Biochemist: The target is a DUF6894 domain-containing protein from an unclassified Mesorhizobium.

Target sequence: MPRYFFDTIEDSQIVRDDLGIDMSQLEMRAEAKRVLPSIAVEHPLALDRNEFVVRVRDENGCYVYEVSLILVARLLMA

Starting minibinder, 86 residues: EEELKRLAEAFIEEAKEKYEGKDPEVLEELIEAAESIKKQKEEGEDDIYIPFRVKRYRLEEYLFDADPKWILMFLLAITERYVKAQ

Modelled complex:
């Protein structure tokens, strides 16, 4: 069973996954897509432009999958 | 195809429960966003762009290789954040 490591990037902050999780490739892609919105919702959203990335490594340390989300918010003039 | 339609319908029902009597403009924007997501996915787009407005904010969301279920869940969550930012 393959093992995948899910690194998360919130703007300039990188959190590497040192534990990993055994799962299939299909499950790995679904997990990356599930994690991305959850970290974005938890983030303070103080910036006008917010970038969130989940980058997946395999057992060899190679990046094999990536999902990202950019949120731009602008206050409209009255 | 049919799953995407089902997801969009469930999303719209949840949005109605949250906003119909209180924030009808927000509900309208969410319905339009859901229809846009459906159209983009039906056209085969892997990357989704969602411009929409919540109160005094204009939001632009760019989601790359996104799953419709998670796009819609995120849309609800982020909308609530900006409604509360009054």
């Amino acid at each position: 069973m393959p093992r995948y490591f899910f690194d998360t990037i919130e703007d300039s902050q990188i959190v590497r996954d040192d534990l990993g999780i055994d799962m299939s490739q299909l499950e790995m892609r679904a997990e990356a897509k599930r994690v991305l919105p959850s970290i974005a919702v938890e983030h303070p959203l103080a910036l006008d432009r917010n970038e969130f990335v989940v980058r997946v490594r395999d057992e060899n340390g190679c990046y094999v999958y990536e999902v990202s989300l950019i949120l731009v918010a602008r206050l409209l003039m009255a | 195809e049919e799953e995407l339609k089902r997801l969009a319908e469930a999303f719209i029902e949840e949005a109605k429960e949250k906003y119909e009597g209180k924030d009808p403009e927000v509900l309208e924007e969410l319905i339009e966003a859901a229809e846009s997501i459906k159209k983009q996915k039906e056209e085969g787009e892997d990357d989704i762009y969602i411009p929409f407005r919540v109160k005094r904010y204009r939001l632009e969301e760019y989601l790359f290789d996104a799953d419709p279920k998670w796009i819609l869940m995120f849309l609800l969550a982020i909308t609530e954040r900006y409604v509360k930012a009054q």

Where does the binder sit?

Structural biologist: Its second strand pairs with the target's Ser68 to Leu76 stretch, while its third helix lies against target Lys33, Pro37, Val41 and Leu45. These structures and all binding changes are computed predictions, not observations. Each round mutates the parent sequence, meaning the best design so far.

Biochemist: How does D65H with R81L look for binding?

Structural biologist: Poor; predicted binding deteriorates. In the parent, binder Asp65 hydrogen-bonds to target Tyr65, and binder Arg81 to the backbone of target Val41 and His43. Leucine's side chain cannot donate such bonds, a plausible cost, though the variant has no reliable pose.

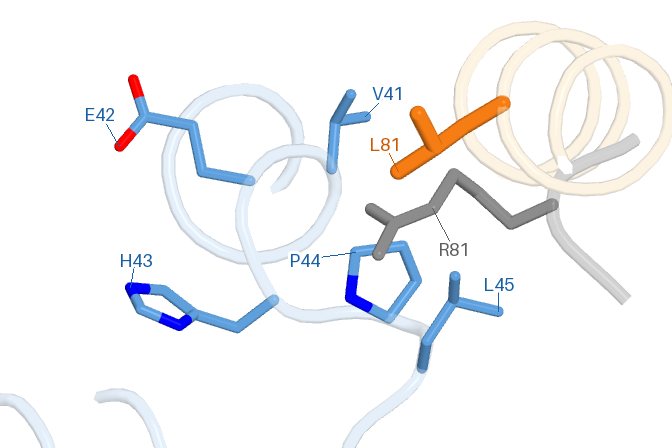
R81L beside target Val41, His43 and Leu45, with the old side chain gray, the new one orange and target residues blue. Only one of the repeated predictions is pictured each time, with dashes for its possible hydrogen bonds; the text follows the consensus of the predictions, so the two can differ.

Biochemist: If we swap in W70Y and R81K, does the binder hold on differently?

Structural biologist: Yes, it is predicted to hold better, and this becomes the parent sequence. Binder Tyr70 still rests against target Lys33 and Arg34 but gives up Pro37. Binder Lys81 preserves arginine's hydrogen bonds and its contact with target Leu45. These contacts leave the gain unexplained.

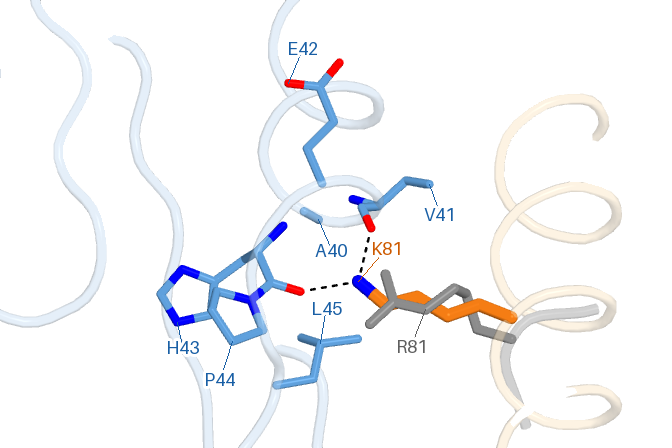
R81K beside target Val41, His43 and Leu45.

Biochemist: Do E61R and D65G reduce binding?

Structural biologist: Yes, modelled binding drops. Binder Glu61 lies against target Leu71 in the parent, and arginine reverses its charge, while glycine removes the side chain that bonds to target Tyr65. Either could matter, as the new arrangement is uncertain.

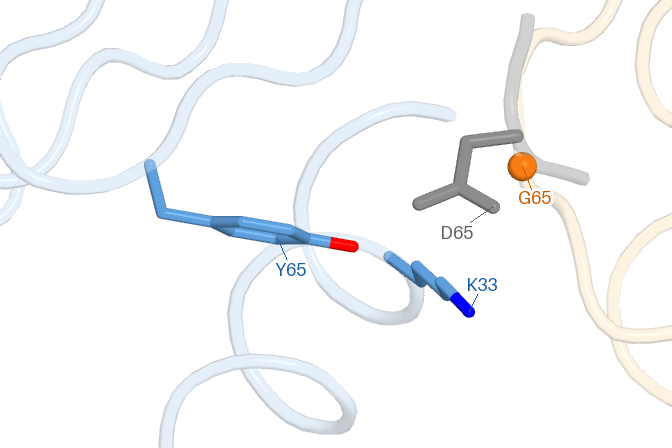
D65G near target Lys33 and Tyr65.

Biochemist: What would you expect from F64L with K81N?

Structural biologist: Expect weaker binding, likely. Leucine replaces a ring lying on target Ser68 and Ile70, and asparagine may be too short to reach the backbone of target Val41 and His43. No dependable pose confirms this.

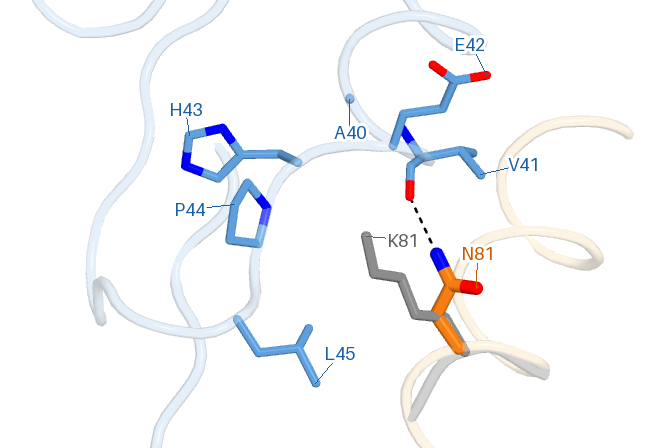
K81N near target Val41, His43 and Leu45.

Biochemist: Does R56W with F74M gain or lose affinity?

Structural biologist: It loses a great deal of predicted affinity, and its placement is unclear. The parent's Arg56 bonds to target Leu76 through its backbone, while its Phe74 covers target Pro37, Ala40, Val41 and Leu69. Flexible methionine may fill that hydrophobic patch less well, though tryptophan could also contribute.

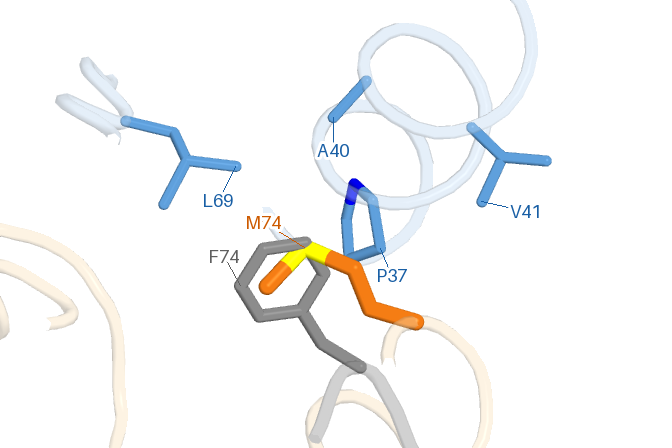
F74M among target Pro37, Ala40, Val41 and Leu69.

Biochemist: How does E60M with Y70D look?

Structural biologist: Very poor; computed binding falls sharply, leaving no trustworthy pose. In the parent, binder Glu60 pairs its backbone with target Val72, and binder Tyr70 leans on target Lys33 and Arg34. Aspartate complements those positive charges but perhaps cannot replace a ring's packing, and the methionine may cost something too.

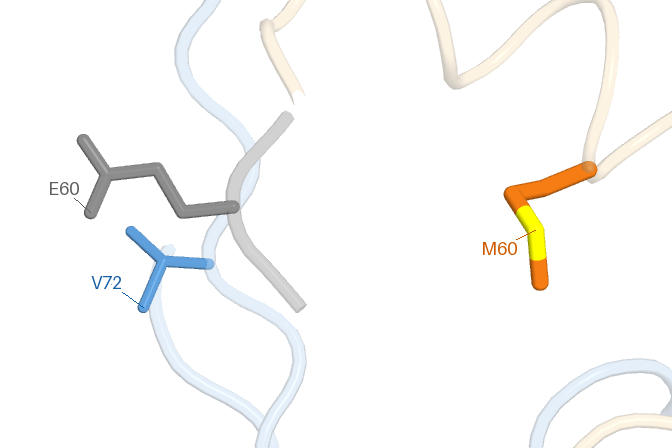
E60M near target Val72, with the variant laid onto the parent's pose.

Biochemist: With E61P and F64S, does the binder's grip change?

Structural biologist: Yes, it is predicted to hold far better, and both mutations carry forward. Binder Pro61 keeps the contact with target Leu71. In the binder's loop, Ser64 retains backbone pairing with target Ser68 and trades ring packing for extra hydrogen bonds to that residue. A small polar group may suit this spot, but neither mutation is tested alone.

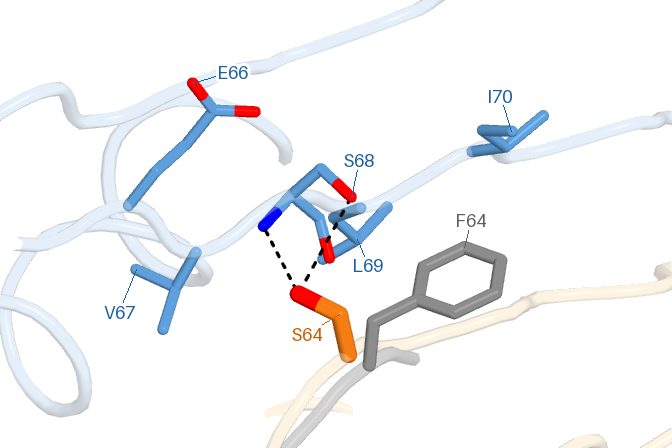
F64S beside target Ser68 and Ile70.

Biochemist: Do L63M and I78V reduce binding?

Structural biologist: No, predicted binding holds, and the parent sequence stays. Binder position 63 switches from target Leu69 to Lys33, Leu36 and Pro37, while the shorter binder Val78 largely loses isoleucine's packing against target Val41 and Leu71. The changes may offset each other.

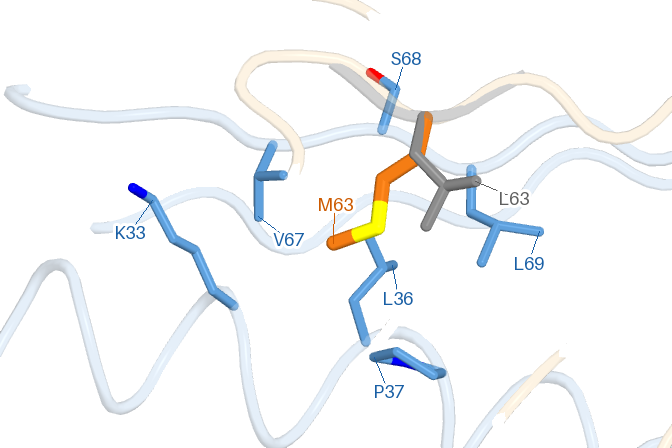
L63M among target Lys33, Leu36, Pro37 and Leu69.

Biochemist: What should I expect from Y57F and Y70F?

Structural biologist: Expect roughly unchanged binding, so neither is kept. Binder Phe57 adds target Leu47 to its Leu75 contact, and binder Phe70 still meets target Lys33 and Arg34. Both hydroxyls therefore seem dispensable.

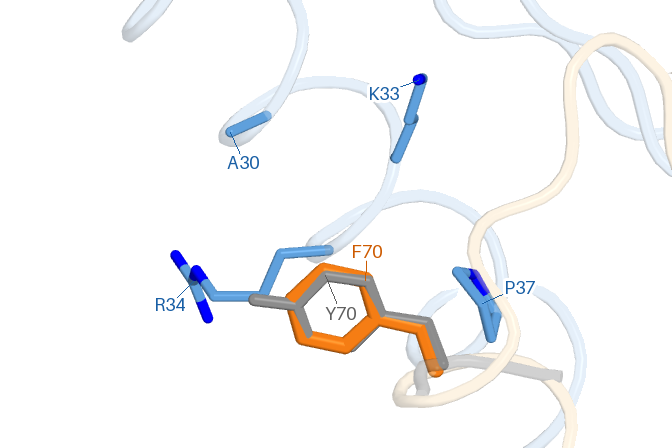
Y70F beside target Lys33 and Arg34.

Biochemist: Does P61A with M73P gain or lose affinity?

Structural biologist: It gains predicted affinity and becomes the parent sequence. Binder Ala61 only grazes target Ile70 and Leu71, binder position 73 has no stable contact before or after, and a salt bridge from binder Glu60 to target Arg74 disappears. The contacts don't account for the improvement.

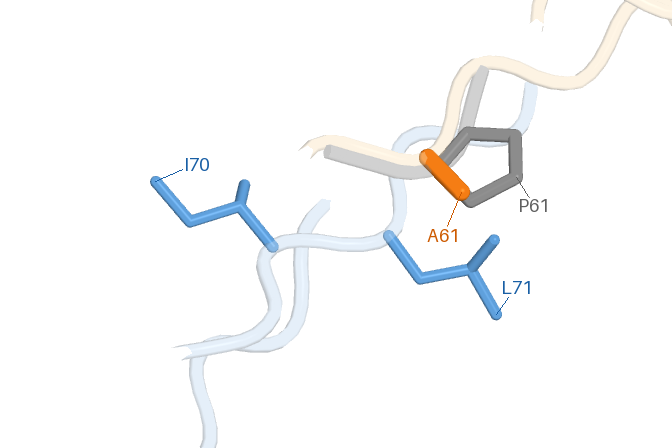
P61A near target Ile70 and Leu71.

Biochemist: How does the round with Y62R and Y70M look?

Structural biologist: Poor; modelled binding weakens. Binder Arg62 keeps the backbone bond to target Ile70 but loses the packing against it, and binder Met70 retains target Lys33 without Arg34. Flat rings probably cover these side chains better.

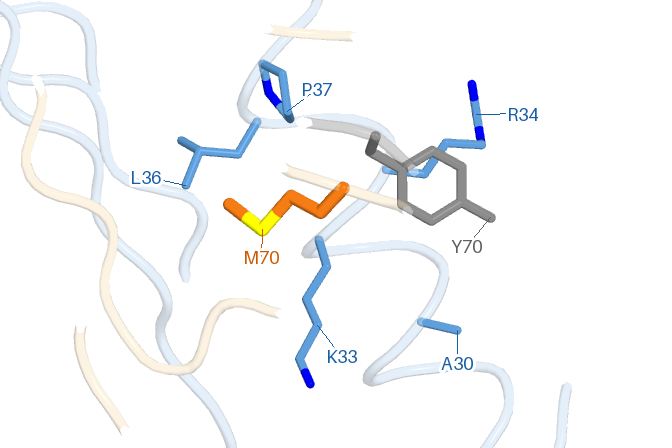
Y70M near target Lys33 and Arg34.

Biochemist: If we introduce D67H and I78H, does the binder hold differently?

Structural biologist: Yes, its predicted hold loosens. Binder position 67 only brushes target Lys33 either way. Binder His78 gives up isoleucine's close fit against target Val41 and Leu71, suggesting that a polar ring suits this greasy surface poorly.

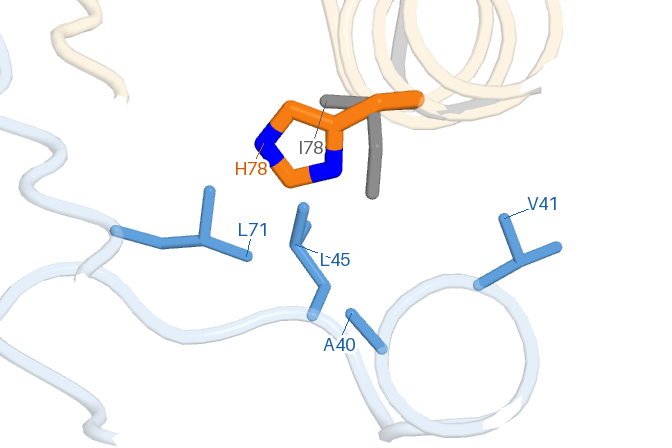
I78H near target Val41, Leu45 and Leu71.

Biochemist: Do S64N and F74V reduce binding?

Structural biologist: Yes, predicted binding falls steeply. Binder Asn64 adds contacts with target Glu66 and Val67, but binder Val74 no longer reaches target Leu69, and binder Ile78 loses target Val41. Poorer hydrophobic packing seems the likelier cause.

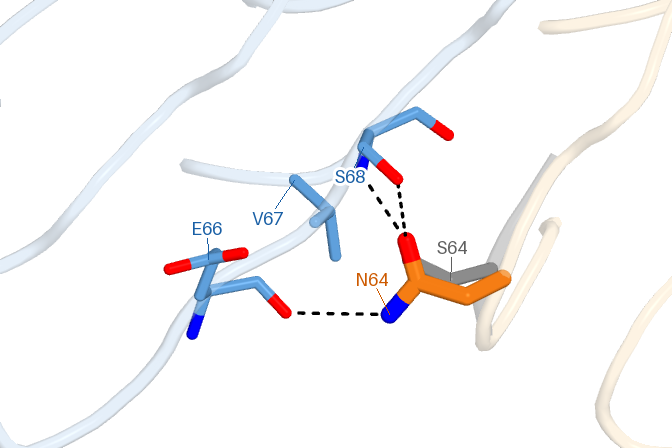
S64N beside target Glu66, Val67 and Ser68.

Biochemist: What would you expect with R58E and L63F?

Structural biologist: Expect about the same binding, with no change of parent. Binder Glu58 replaces a like-charge encounter with a salt bridge to target Arg74, and binder Phe63 keeps the contact with target Leu69. The bridge brings no evident net benefit, perhaps because binder Ile78 loses target Val41.

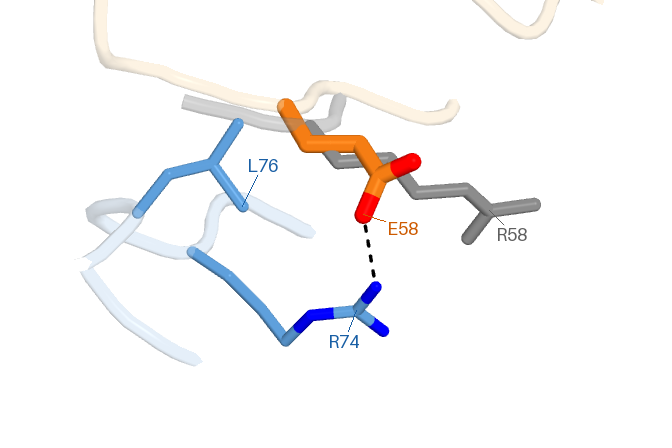
R58E beside target Arg74 and Leu76.

Biochemist: Does E60M with D67W gain or lose affinity?

Structural biologist: It loses computed affinity heavily, and the variant cannot be placed reliably. In the parent, binder Glu60 pairs with the backbone of target Val72, and binder Asp67 just skims target Lys33. Both variants carrying E60M fare very badly, which casts suspicion on it, although a backbone contact doesn't explain why. Bulky tryptophan could also disturb the binder's loop.

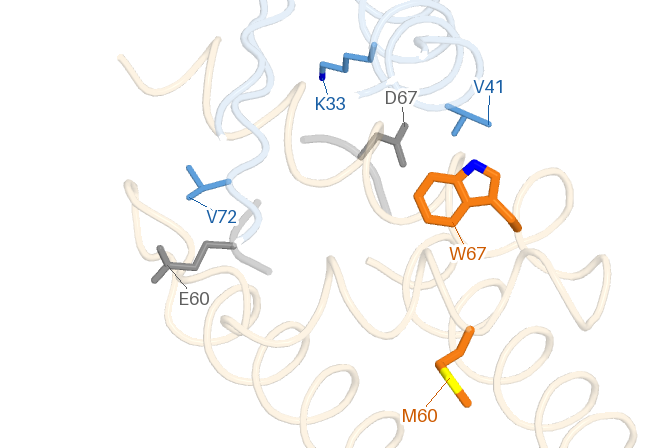
E60M and D67W with target Lys33, Val41 and Val72, the variant laid onto the parent's pose.

Biochemist: How does R58E with K81E look for binding?

Structural biologist: Poor; predicted binding declines. Binder Glu58 again forms the bridge to target Arg74, but binder Glu81 abandons lysine's contacts with target Val41, His43 and Leu45. Since R58E is tolerated alongside L63F, K81E is the likelier cause: a carboxylate cannot donate hydrogen bonds to backbone carbonyls.

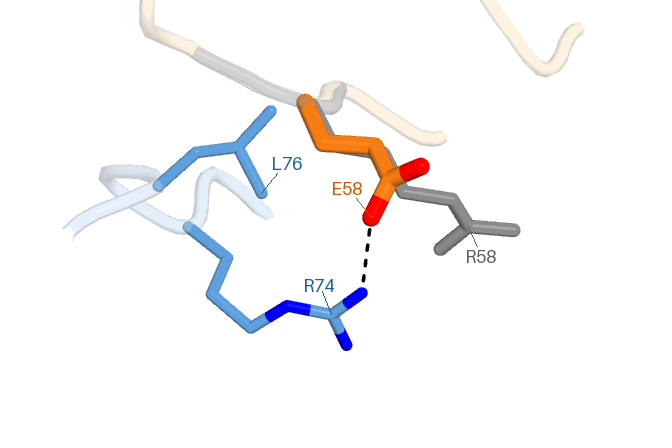
R58E near target Arg74 and Leu76.

Biochemist: If we swap in R58E and A61I, does the binder hold on any differently?

Structural biologist: Not really; modelled binding is about the same, and the parent sequence stays. Binder Glu58 pairs with target Arg74, and binder Ile61 reaches farther than alanine to rest on target Leu69 and Leu71. Binder Ile78 loses target Val41, which may cancel those additions.

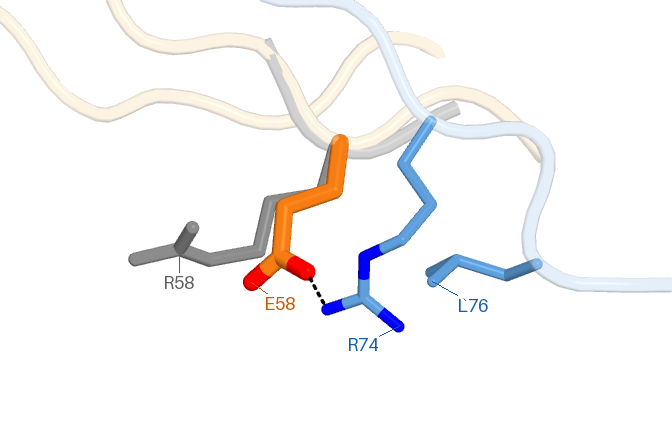
R58E alongside target Arg74 and Leu76.

Biochemist: Do Y62F and K81Y reduce binding?

Structural biologist: Yes, they reduce predicted binding. Binder Phe62 keeps both the backbone bond and the packing with target Ile70. Binder Tyr81 still touches target Leu45 but lacks lysine's hydrogen bonds to the backbone of target Val41 and His43, the more probable source of the loss.

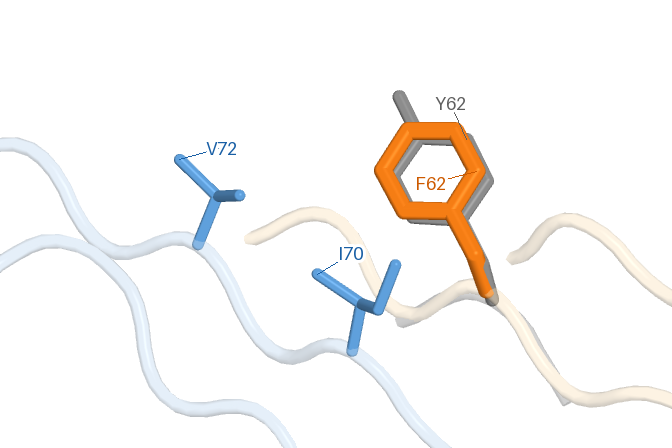
Y62F beside target Ile70 and Val72.

Biochemist: Which design comes out best overall?

Structural biologist: The one from the tenth round, which carries E61A, F64S, W70Y, M73P and R81K relative to the start. It is predicted to bind far better than the starting design, with a confidently modelled interface.

Final sequence: EEELKRLAEAFIEEAKEKYEGKDPEVLEELIEAAESIKKQKEEGEDDIYIPFRVKRYRLEAYLSDADPKYILPFLLAITEKYVKAQ

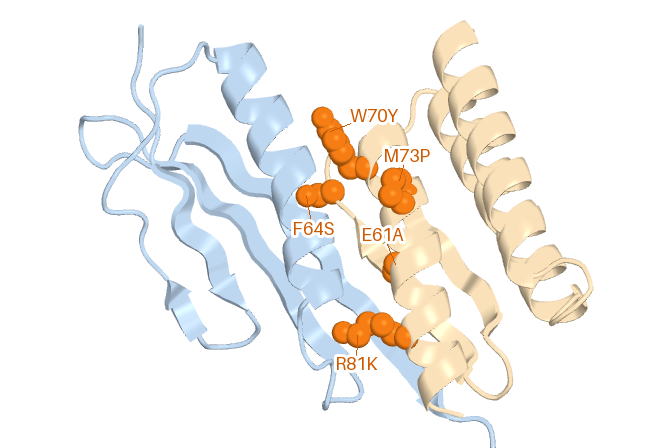
The whole final complex, with the target pale blue, the binder pale orange and the side chains that differ from the start as orange spheres.

Biochemist: So what does this target want from a binder?

Structural biologist: The predictions favor a strand and its flanking loops that pair, through the backbone of binder positions 56, 58, 60, 62 and 64, with the target's Ser68 to Leu76 stretch. Along that part of the binder they favor glutamate at 60, an aromatic ring at 62, a hydrophobic residue at 63, serine at 64, and aspartate at 65 facing target Lys33 and Tyr65.

On the binder's helix, they favor tyrosine or phenylalanine at 70 against target Lys33 and Arg34, phenylalanine at 74 over target Pro37, Val41 and Leu69, and a branched aliphatic residue at 78. Position 81 does best with a long, positive hydrogen-bond donor such as lysine, reaching the backbone of target Val41 and His43.

They argue against methionine at binder position 60, removing the rings at 62, 70 or 74, histidine at 78, and neutral or acidic residues at 81. Because the mutations come in pairs, each of these single-position preferences remains an inference.